# Side-chain substitutions in a minibinder against a BrnT family toxin

The binder covered a helix near the C-terminus of a BrnT family toxin from a Vulcanimicrobiota bacterium, along with the tail that follows it and part of a nearby strand. This surface is acidic at one end of the helix and largely hydrophobic toward the tail.

Target sequence: MDEDDYRDDGYEWSEAKSADRMARSGFDFHAARRVLESDRYVERWDERHSGLDEERVVATGMLGPAYISVVYTPRGSRKRIISAFEADDDDIADFMVTYALE

Starting sequence of the 64-residue binder: LEEILAQMSPGLRAEAERPEYREEIERLFRREPDGRLVPDPAKRREFKEVFKRILREEREAAAQ

Predicted structure:
């Protein structure tokens, strides 16, 4: 059992990782989950984790003026946020095209 | 076009508002039978390429 894990009805994550992201980038996983709650984001499968029995999804959307990606894996009724970071240009462009053409 | 720009971050929007990019994006629109100009869904790849170029240039400008 990891005592620093955050958990509620819809999400879970490591609080240590959340704090590390805040220190590095100025947002934490509480902020990052807002992208997932917004329903305005694009998802892709994280193919780099082939060989693992873990389904990782990368969701890219806006957090205020910034574009971020949130990596999560399904955990029953919850999403476990594994990482969040500033989105790369390819994912930003996919987001922009998706909502330009909707 | 203004709807596309409105969804951009401020720095990216400033770059995308340059005349050459506005013209390039506008060429990816199509005219509906009622006369309206709308983004052409058949141009998805072209939109992506333009947006990636604008993103790259915005990052280069910010690095200076």
């Amino acid at each position: 059992m990891d005592e620093d894990d955050y958990r509620d009805d819809g999400y879970e994550w490591s609080e240590a990782k959340s704090a590390d992201r805040m220190a590095r980038s100025g947002f934490d996983f509480h902020a990052a989950r807002r992208v997932l709650e917004s329903d305005r984001y694009v998802e892709r499968w994280d193919e780099r984790h082939s060989g693992l029995d873990e389904e990782r999804v990368v969701a890219t959307g806006m957090l205020g003026p910034a574009y971020i990606s949130v990596v999560y894996t399904p955990r029953g009724s919850r999403k476990r946020i594994i990482s969040a970071f500033e989105a790369d240009d390819d994912d930003i462009a996919d987001f922009m095209v998706t909502y330009a053409l909707e | 076009l203004e709807e596309i720009l409105a969804q951009m971050s401020p720095g990216l929007r400033a770059e995308a508002e340059r005349p050459e990019y506005r013209e390039e994006i506008e060429r990816l629109f199509r005219r509906e039978p009622d006369g309206r100009l709308v983004p052409d869904p058949a141009k998805r790849r072209e939109f992506k390429e333009v947006f990636k170029r604008i993103l790259r240039e915005e990052r280069e400008a910010a690095a200076q």

All structures and effects on binding described here were computational calls, not measurements. Each trial made substitutions in the best binder so far, called the reference, and was compared with it.

## Trial 1: Binder positions 48 and 52

Changing lysine 48 to proline and lysine 52 to leucine was predicted to cost a great deal of affinity. Both lysines, in the binder's fourth helix, had formed salt bridges with target Asp90, and Lys48 also with Asp94. The variant could not be placed reliably. Lost charge pairing and a proline disrupting the helix were both plausible causes.

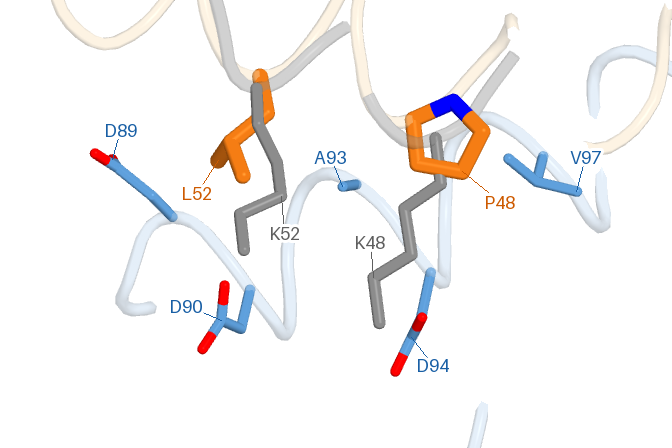
Lysine 48 to proline and lysine 52 to leucine near target Asp90, Ala93 and Asp94, with old side chains gray, new ones orange and target residues blue. The close-ups each come from a single predicted structure, whose polar contacts are dashed; some don't hold up in repeat predictions, and the text doesn't count them.

## Trial 2: Binder positions 4, 51 and 59

In silico, isoleucine 4 to phenylalanine, phenylalanine 51 to tyrosine and arginine 59 to lysine lowered affinity sharply. Ile4 had touched target Ala100, Phe51 had covered Ala93, Met96 and Val97, and Arg59 had paired with Asp89. No dependable arrangement emerged. A hydroxyl may suit that hydrophobic patch poorly, but the three changes could not be separated.

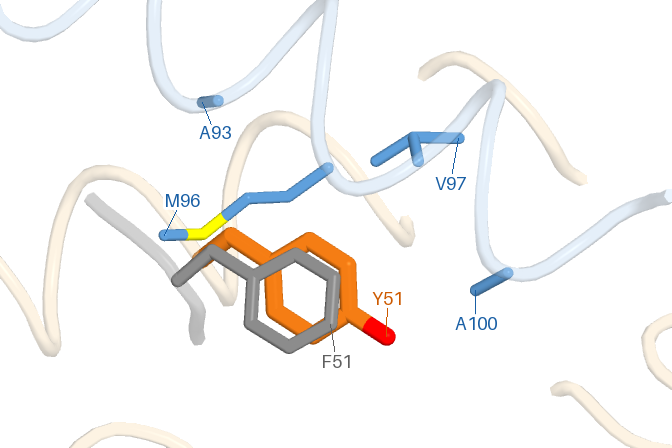
Phenylalanine 51 to tyrosine beside target Ala93, Met96, Val97 and Ala100.

## Trial 3: Binder positions 4 and 44

With isoleucine 4 to asparagine and arginine 44 to lysine, predicted affinity declined. Arg44, in the fourth helix, had lain against target Val97 and Leu101 and hydrogen-bonded to Thr98. Lysine keeps the charge but lacks the broad guanidinium group, while asparagine put a polar group where Ile4 had met Ala100. Either might have mattered, and the variant's placement was uncertain.

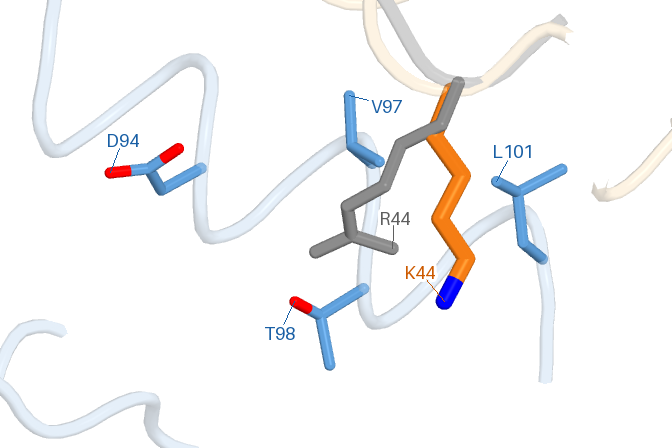
Arginine 44 to lysine beside target Asp94, Val97, Thr98 and Leu101.

## Trial 4: Binder positions 8 and 44

With methionine 8 to valine and arginine 44 to histidine, modelled engagement faded markedly. Met8, in the loop after the first helix, had rested on target Met96. Both replacements were shorter, so valine may have missed Met96 and histidine may have missed Thr98, though no trustworthy complex was available to check.

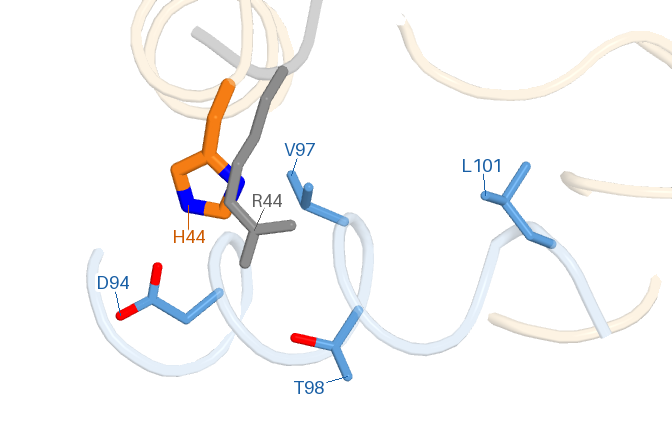
Arginine 44 to histidine beside target Val97, Thr98 and Leu101.

## Trial 5: Binder positions 15 and 55

The variant with glutamate 15 to arginine and leucine 55 to isoleucine was predicted to gain affinity, and became the reference. Ile55, in the fourth helix, kept leucine's contacts with target Asp89, Ile92 and Ala93 and added Met96. Position 15, in the second helix, made no lasting contact in either form, although a positive charge might suit this acidic target. Elsewhere, binder Gln7 traded a hydrogen bond to target Arg40 for contact with Tyr99. Neither substitution could be credited alone.

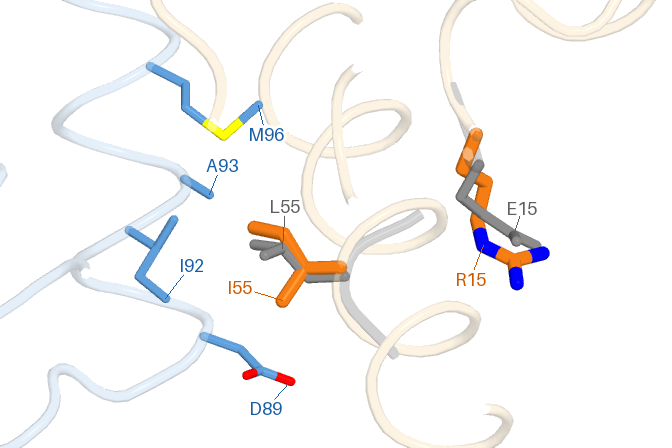
Leucine 55 to isoleucine and glutamate 15 to arginine, with target Asp89, Ile92, Ala93 and Met96.

## Trial 6: Binder positions 11 and 51

In silico, glycine 11 to glutamate with phenylalanine 51 to leucine reduced affinity greatly. Phe51 had spanned target Met96, Val97 and Ala100, whereas leucine reached only Met96, suggesting that it left the patch underfilled in this pose. Position 11, in the second helix, stayed clear of the target before and after.

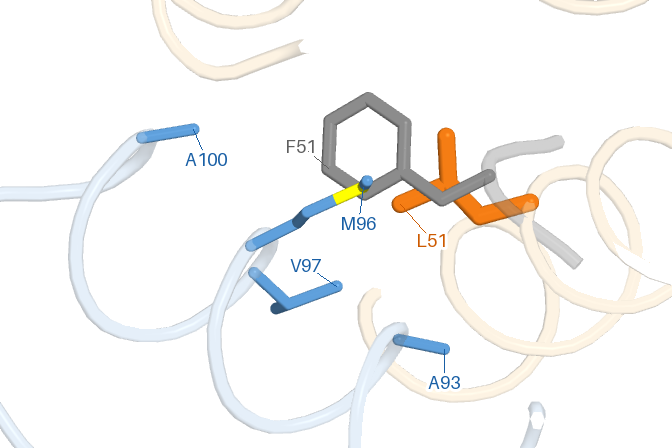
Phenylalanine 51 to leucine beside target Met96, Val97 and Ala100.

## Trial 7: Binder positions 21, 43 and 51

For tyrosine 21 to phenylalanine, lysine 43 to leucine and phenylalanine 51 to leucine, computed affinity fell steeply. Loop positions 21 and 43 had no persistent target contacts either way. Leu51 again kept only target Met96, and binder Ser9 lost its backbone hydrogen bond to target Tyr67.

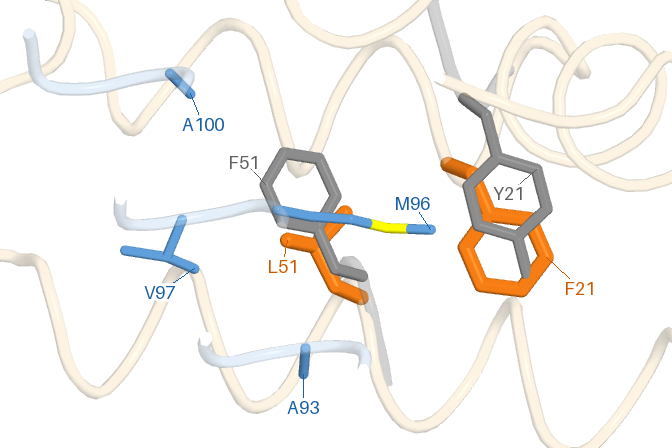
Phenylalanine 51 to leucine and tyrosine 21 to phenylalanine, with target Ala93, Met96, Val97 and Ala100.

## Trial 8: Binder positions 48 and 51

With lysine 48 to leucine and phenylalanine 51 to leucine, predicted engagement weakened severely. Leucine could not reproduce Lys48's salt bridges to target Asp90 and Asp94, and the ring over Met96 and Val97 was gone too. The binder found no reliable placement, perhaps because charge pairing and hydrophobic cover were reduced together.

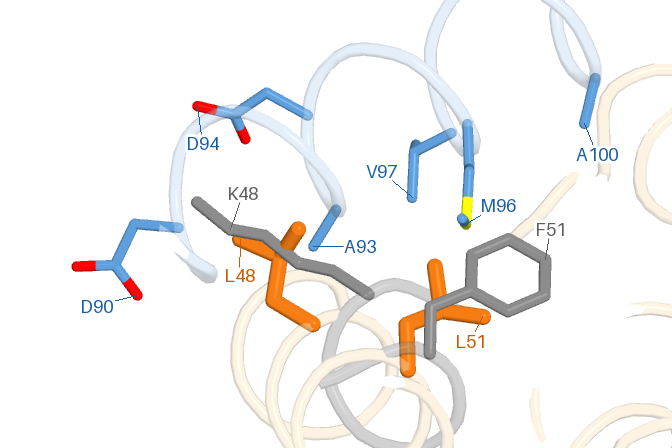
Lysine 48 to leucine and phenylalanine 51 to leucine near target Asp90, Asp94, Met96 and Val97.

## Trial 9: Binder positions 51 and 55

The variant with phenylalanine 51 to leucine and isoleucine 55 to leucine was expected to lose much of its affinity. Leu51 gave up target Val97 and Ala100, and Leu55 gave up Ala93 and Met96. Binder Gln7 and Ser9 also let go of target Tyr99 and Tyr67, respectively. Hydrophobic cover thinned, apparently with little to compensate.

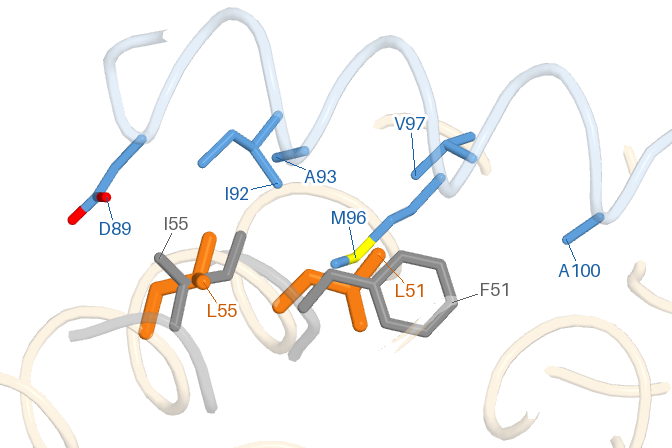
Isoleucine 55 to leucine and phenylalanine 51 to leucine along target Ile92, Ala93, Met96 and Val97.

## Trial 10: Binder positions 19, 51 and 55

In silico, proline 19 to alanine, phenylalanine 51 to leucine and isoleucine 55 to leucine raised affinity, giving a new reference. The binder shifted on the target. Leu51 now sat on target Ala93 and Met96, and Leu55 on Asp89 and Ile92. Binder Ile4 left Ala100, but Gln7 and Ser9 formed backbone-to-backbone hydrogen bonds with the target's tail at Glu102 and Ala100, respectively.

Only Ala19 distinguished this variant from trial 9, so it made the difference in this background, despite having no steady target contact. Removing a rigid proline from that loop may have let the binder settle differently.

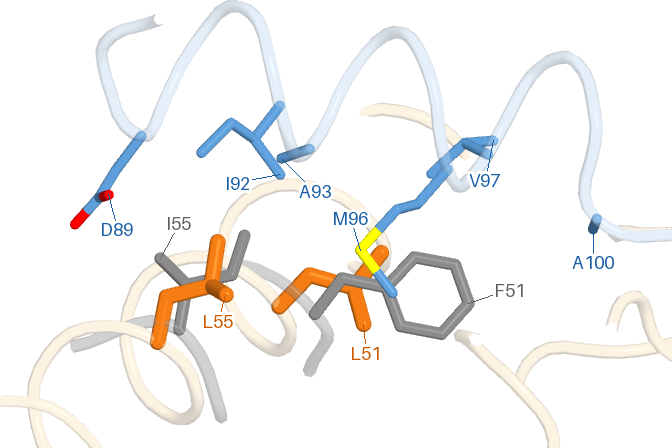
Isoleucine 55 to leucine and phenylalanine 51 to leucine near target Asp89, Ile92, Ala93 and Met96.

## Trial 11: Binder positions 10 and 51

For proline 10 to aspartate with leucine 51 to phenylalanine, modelled affinity dropped sharply. Pro10, at the start of the second helix, had touched target Glu102; aspartate did not, possibly through charge repulsion. Phe51 exchanged target Ala93 for Val97, the binder moved, and the new hydrogen bonds to the tail disappeared. The best size at position 51 seemed to depend on the pose.

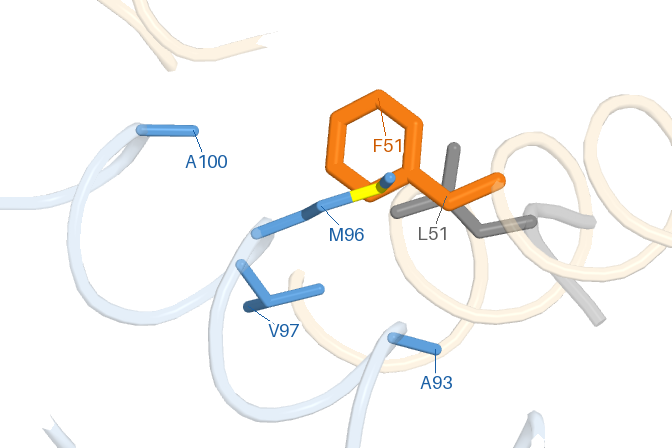
Leucine 51 to phenylalanine beside target Ala93, Met96 and Val97.

## Trial 12: Binder positions 7 and 55

With glutamine 7 to phenylalanine and leucine 55 to isoleucine, computed engagement faded greatly. Phe7, in the first helix, nestled against target Arg40, Phe95, Met96 and Tyr99, and Ile55 regained Ala93 and Met96. However, the binder shifted and lost its backbone bonds to Ala100 and Glu102. The added hydrophobic contact apparently did not make up for releasing the tail.

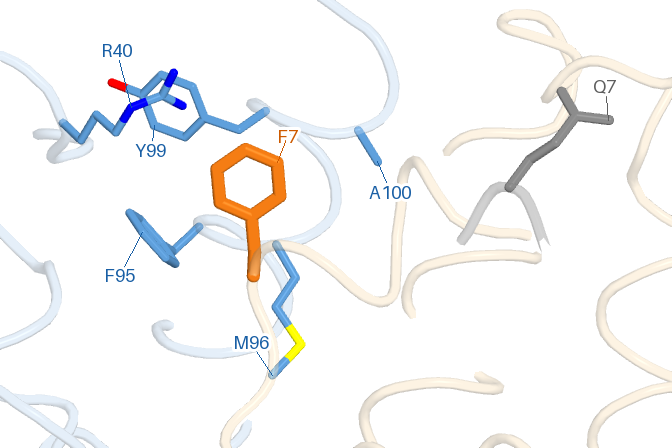
Glutamine 7 to phenylalanine near target Arg40, Phe95, Met96 and Tyr99, with the old binder laid onto the new pose.

## Trial 13: Binder positions 8 and 48

The variant with methionine 8 to glutamate and lysine 48 to arginine was predicted to bind far more weakly. Met8 had only grazed target Ala100, Leu101 and Glu102, while Lys48 had paired with Asp90. Glutamate might have repelled the acidic tail, or the bulkier arginine might have fitted poorly. The complex was too uncertain to tell.

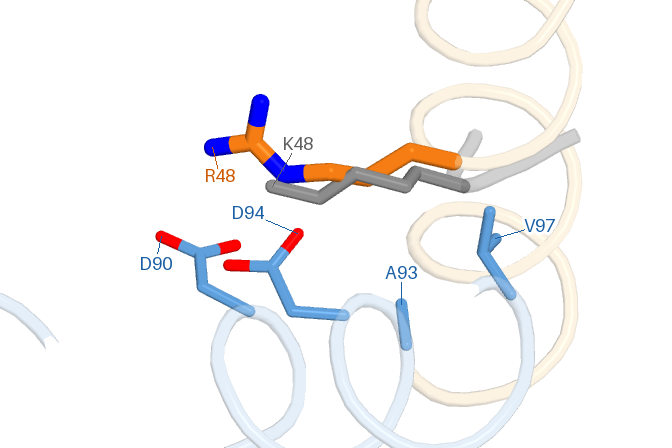
Lysine 48 to arginine beside target Asp90, Ala93 and Asp94.

## Trial 14: Binder positions 44 and 51

In silico, arginine 44 to methionine with leucine 51 to glutamate cut affinity drastically. Methionine could not replace Arg44's salt bridge to target Asp94 or readily match its hydrogen bond to Thr98. Glutamate brought a charge to the position that had covered Ala93 and Met96. Both looked chemically unfavorable, and no credible placement resulted.

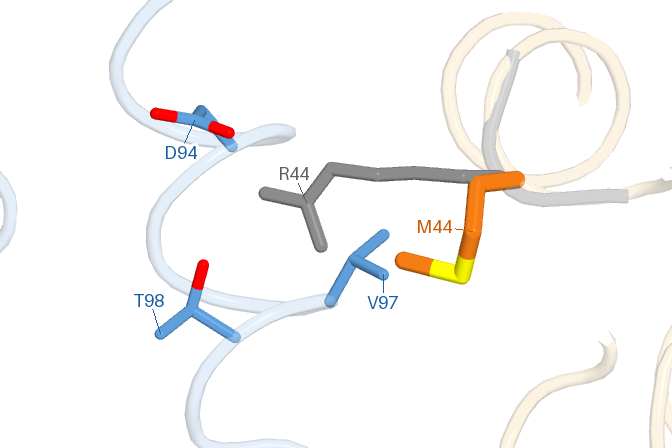
Arginine 44 to methionine near target Asp94, Val97 and Thr98, with the variant laid onto the earlier design's pose.

## Trial 15: Binder positions 11, 21 and 50

For glycine 11 to glutamate, tyrosine 21 to alanine and valine 50 to alanine, predicted affinity declined steeply. Gly11 had just brushed target Tyr67 and Met96, whereas Glu11 reached Met62 on a strand. Positions 21 and 50 had no regular target contact, so the interface did not explain the loss. Trimming them may have weakened the binder's own fold.

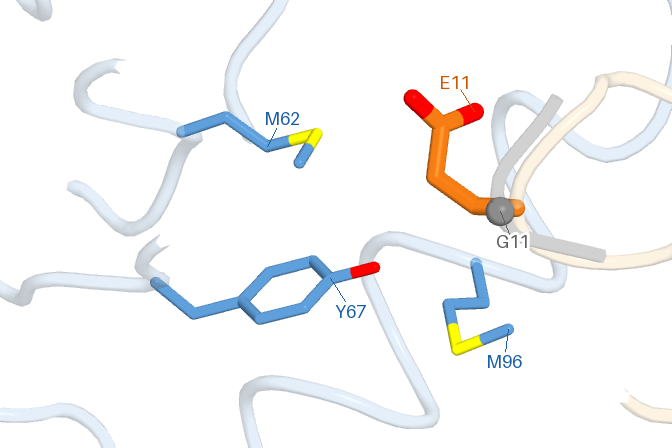
Glycine 11 to glutamate near target Met62, Tyr67 and Met96.

## Trial 16: Binder positions 12 and 48

With leucine 12 to alanine and lysine 48 to leucine, modelled engagement fell away sharply. Leu12, in the second helix, had covered target Met96 and Ala100, a span probably beyond alanine, and Leu48 could not pair with Asp90. The variant's position on the target was unresolved.

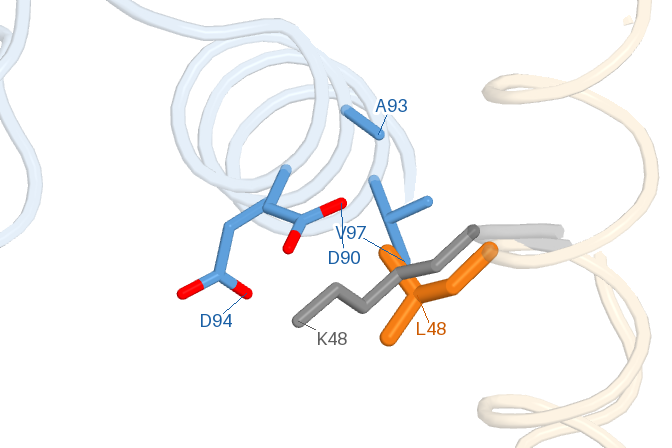
Lysine 48 to leucine beside target Asp90, Ala93 and Asp94.

## Trial 17: Binder positions 11 and 28

The variant with glycine 11 to glutamate and leucine 28 to methionine was predicted to gain affinity, and became the reference. Glu11 again lay against target Met62, which glycine had not reached, while position 28 in the third helix stayed off the interface. This suggested that the alanines had caused the loss in trial 15, although the gain here could have come from either substitution.

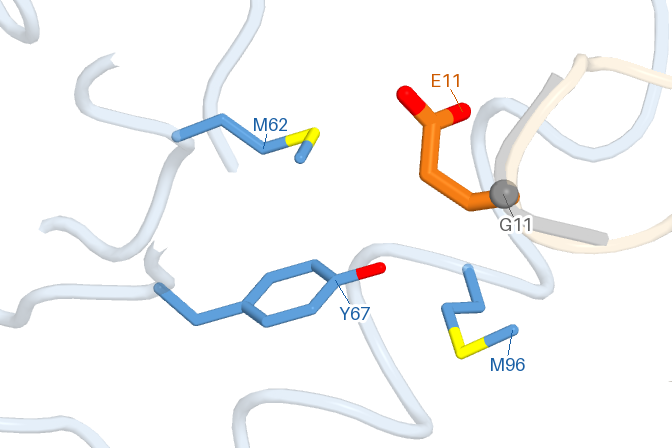
Glycine 11 to glutamate beside target Met62, Tyr67 and Met96.

## Trial 18: Binder positions 17 and 43

In silico, glutamate 17 to arginine with lysine 43 to leucine left affinity about the same, and the reference was retained. Neither position, in the second helix and a loop respectively, engaged the target consistently before or after, which fitted the neutral result.

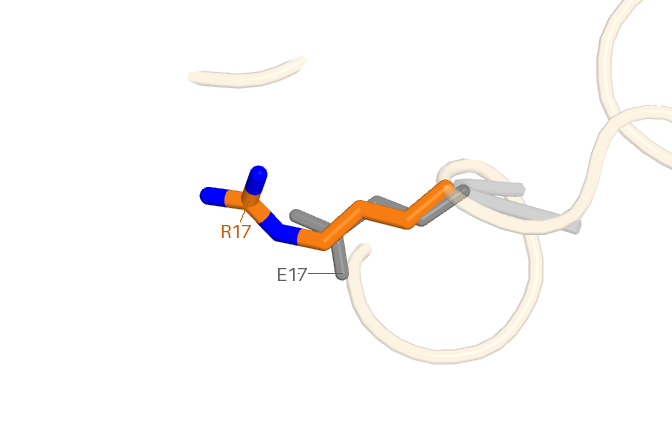
Glutamate 17 to arginine, with no target residue close enough to be drawn.

## The final design

The best design came from trial 17. It had a confidently modelled interface and was predicted to bind far better than the start. It carried Glu11, Arg15, Ala19, Met28 and Leu51, with position 55 back at leucine.

Final sequence: LEEILAQMSPELRARAERAEYREEIERMFRREPDGRLVPDPAKRREFKEVLKRILREEREAAAQ

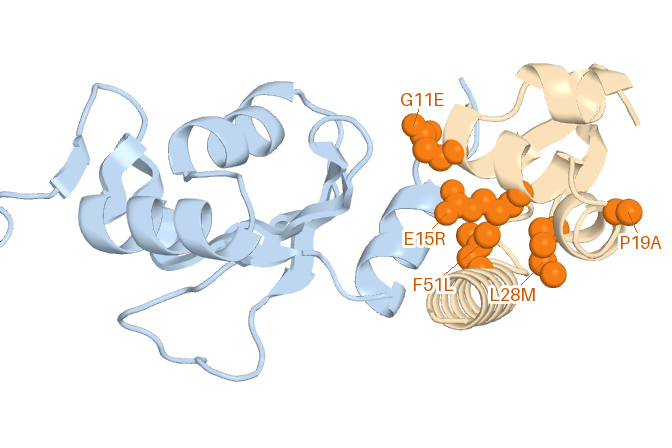
The final complex, with the target pale blue, the binder pale orange and side chains that differ from the start as orange spheres.

## What this target wants from a binder

The predictions favored long, positively charged side chains along the target's helix: binder Arg44 for Asp94 and Thr98, Lys48 and Lys52 for Asp90, and Arg59 for Asp89. Every variant altering one of these fared worse, even when it kept the charge, although each also carried another substitution.

Alongside, they favored hydrophobic cover: binder Leu55 on target Ile92, Leu51 on Ala93 and Met96, Phe47 on Val97, and Leu12 on Met96 and Ala100. Binder Arg15 also leaned on Met96 in the final model, and Glu11 on Met62. Leucine at 51 was favored only once Ala19 was present and the pose had shifted.

That pose held the target's tail through the backbone of binder Gln7 and Ser9, with Pro10 against Glu102 and Phe29 and Pro39 against Leu101. The predictions argued against changes that release this tail, even for extra hydrophobic contact. More tentatively, they disfavored polar groups at binder position 51, acidic residues at 8 or 10, proline within the fourth helix, and trimming Leu12, Tyr21 or Val50 to alanine.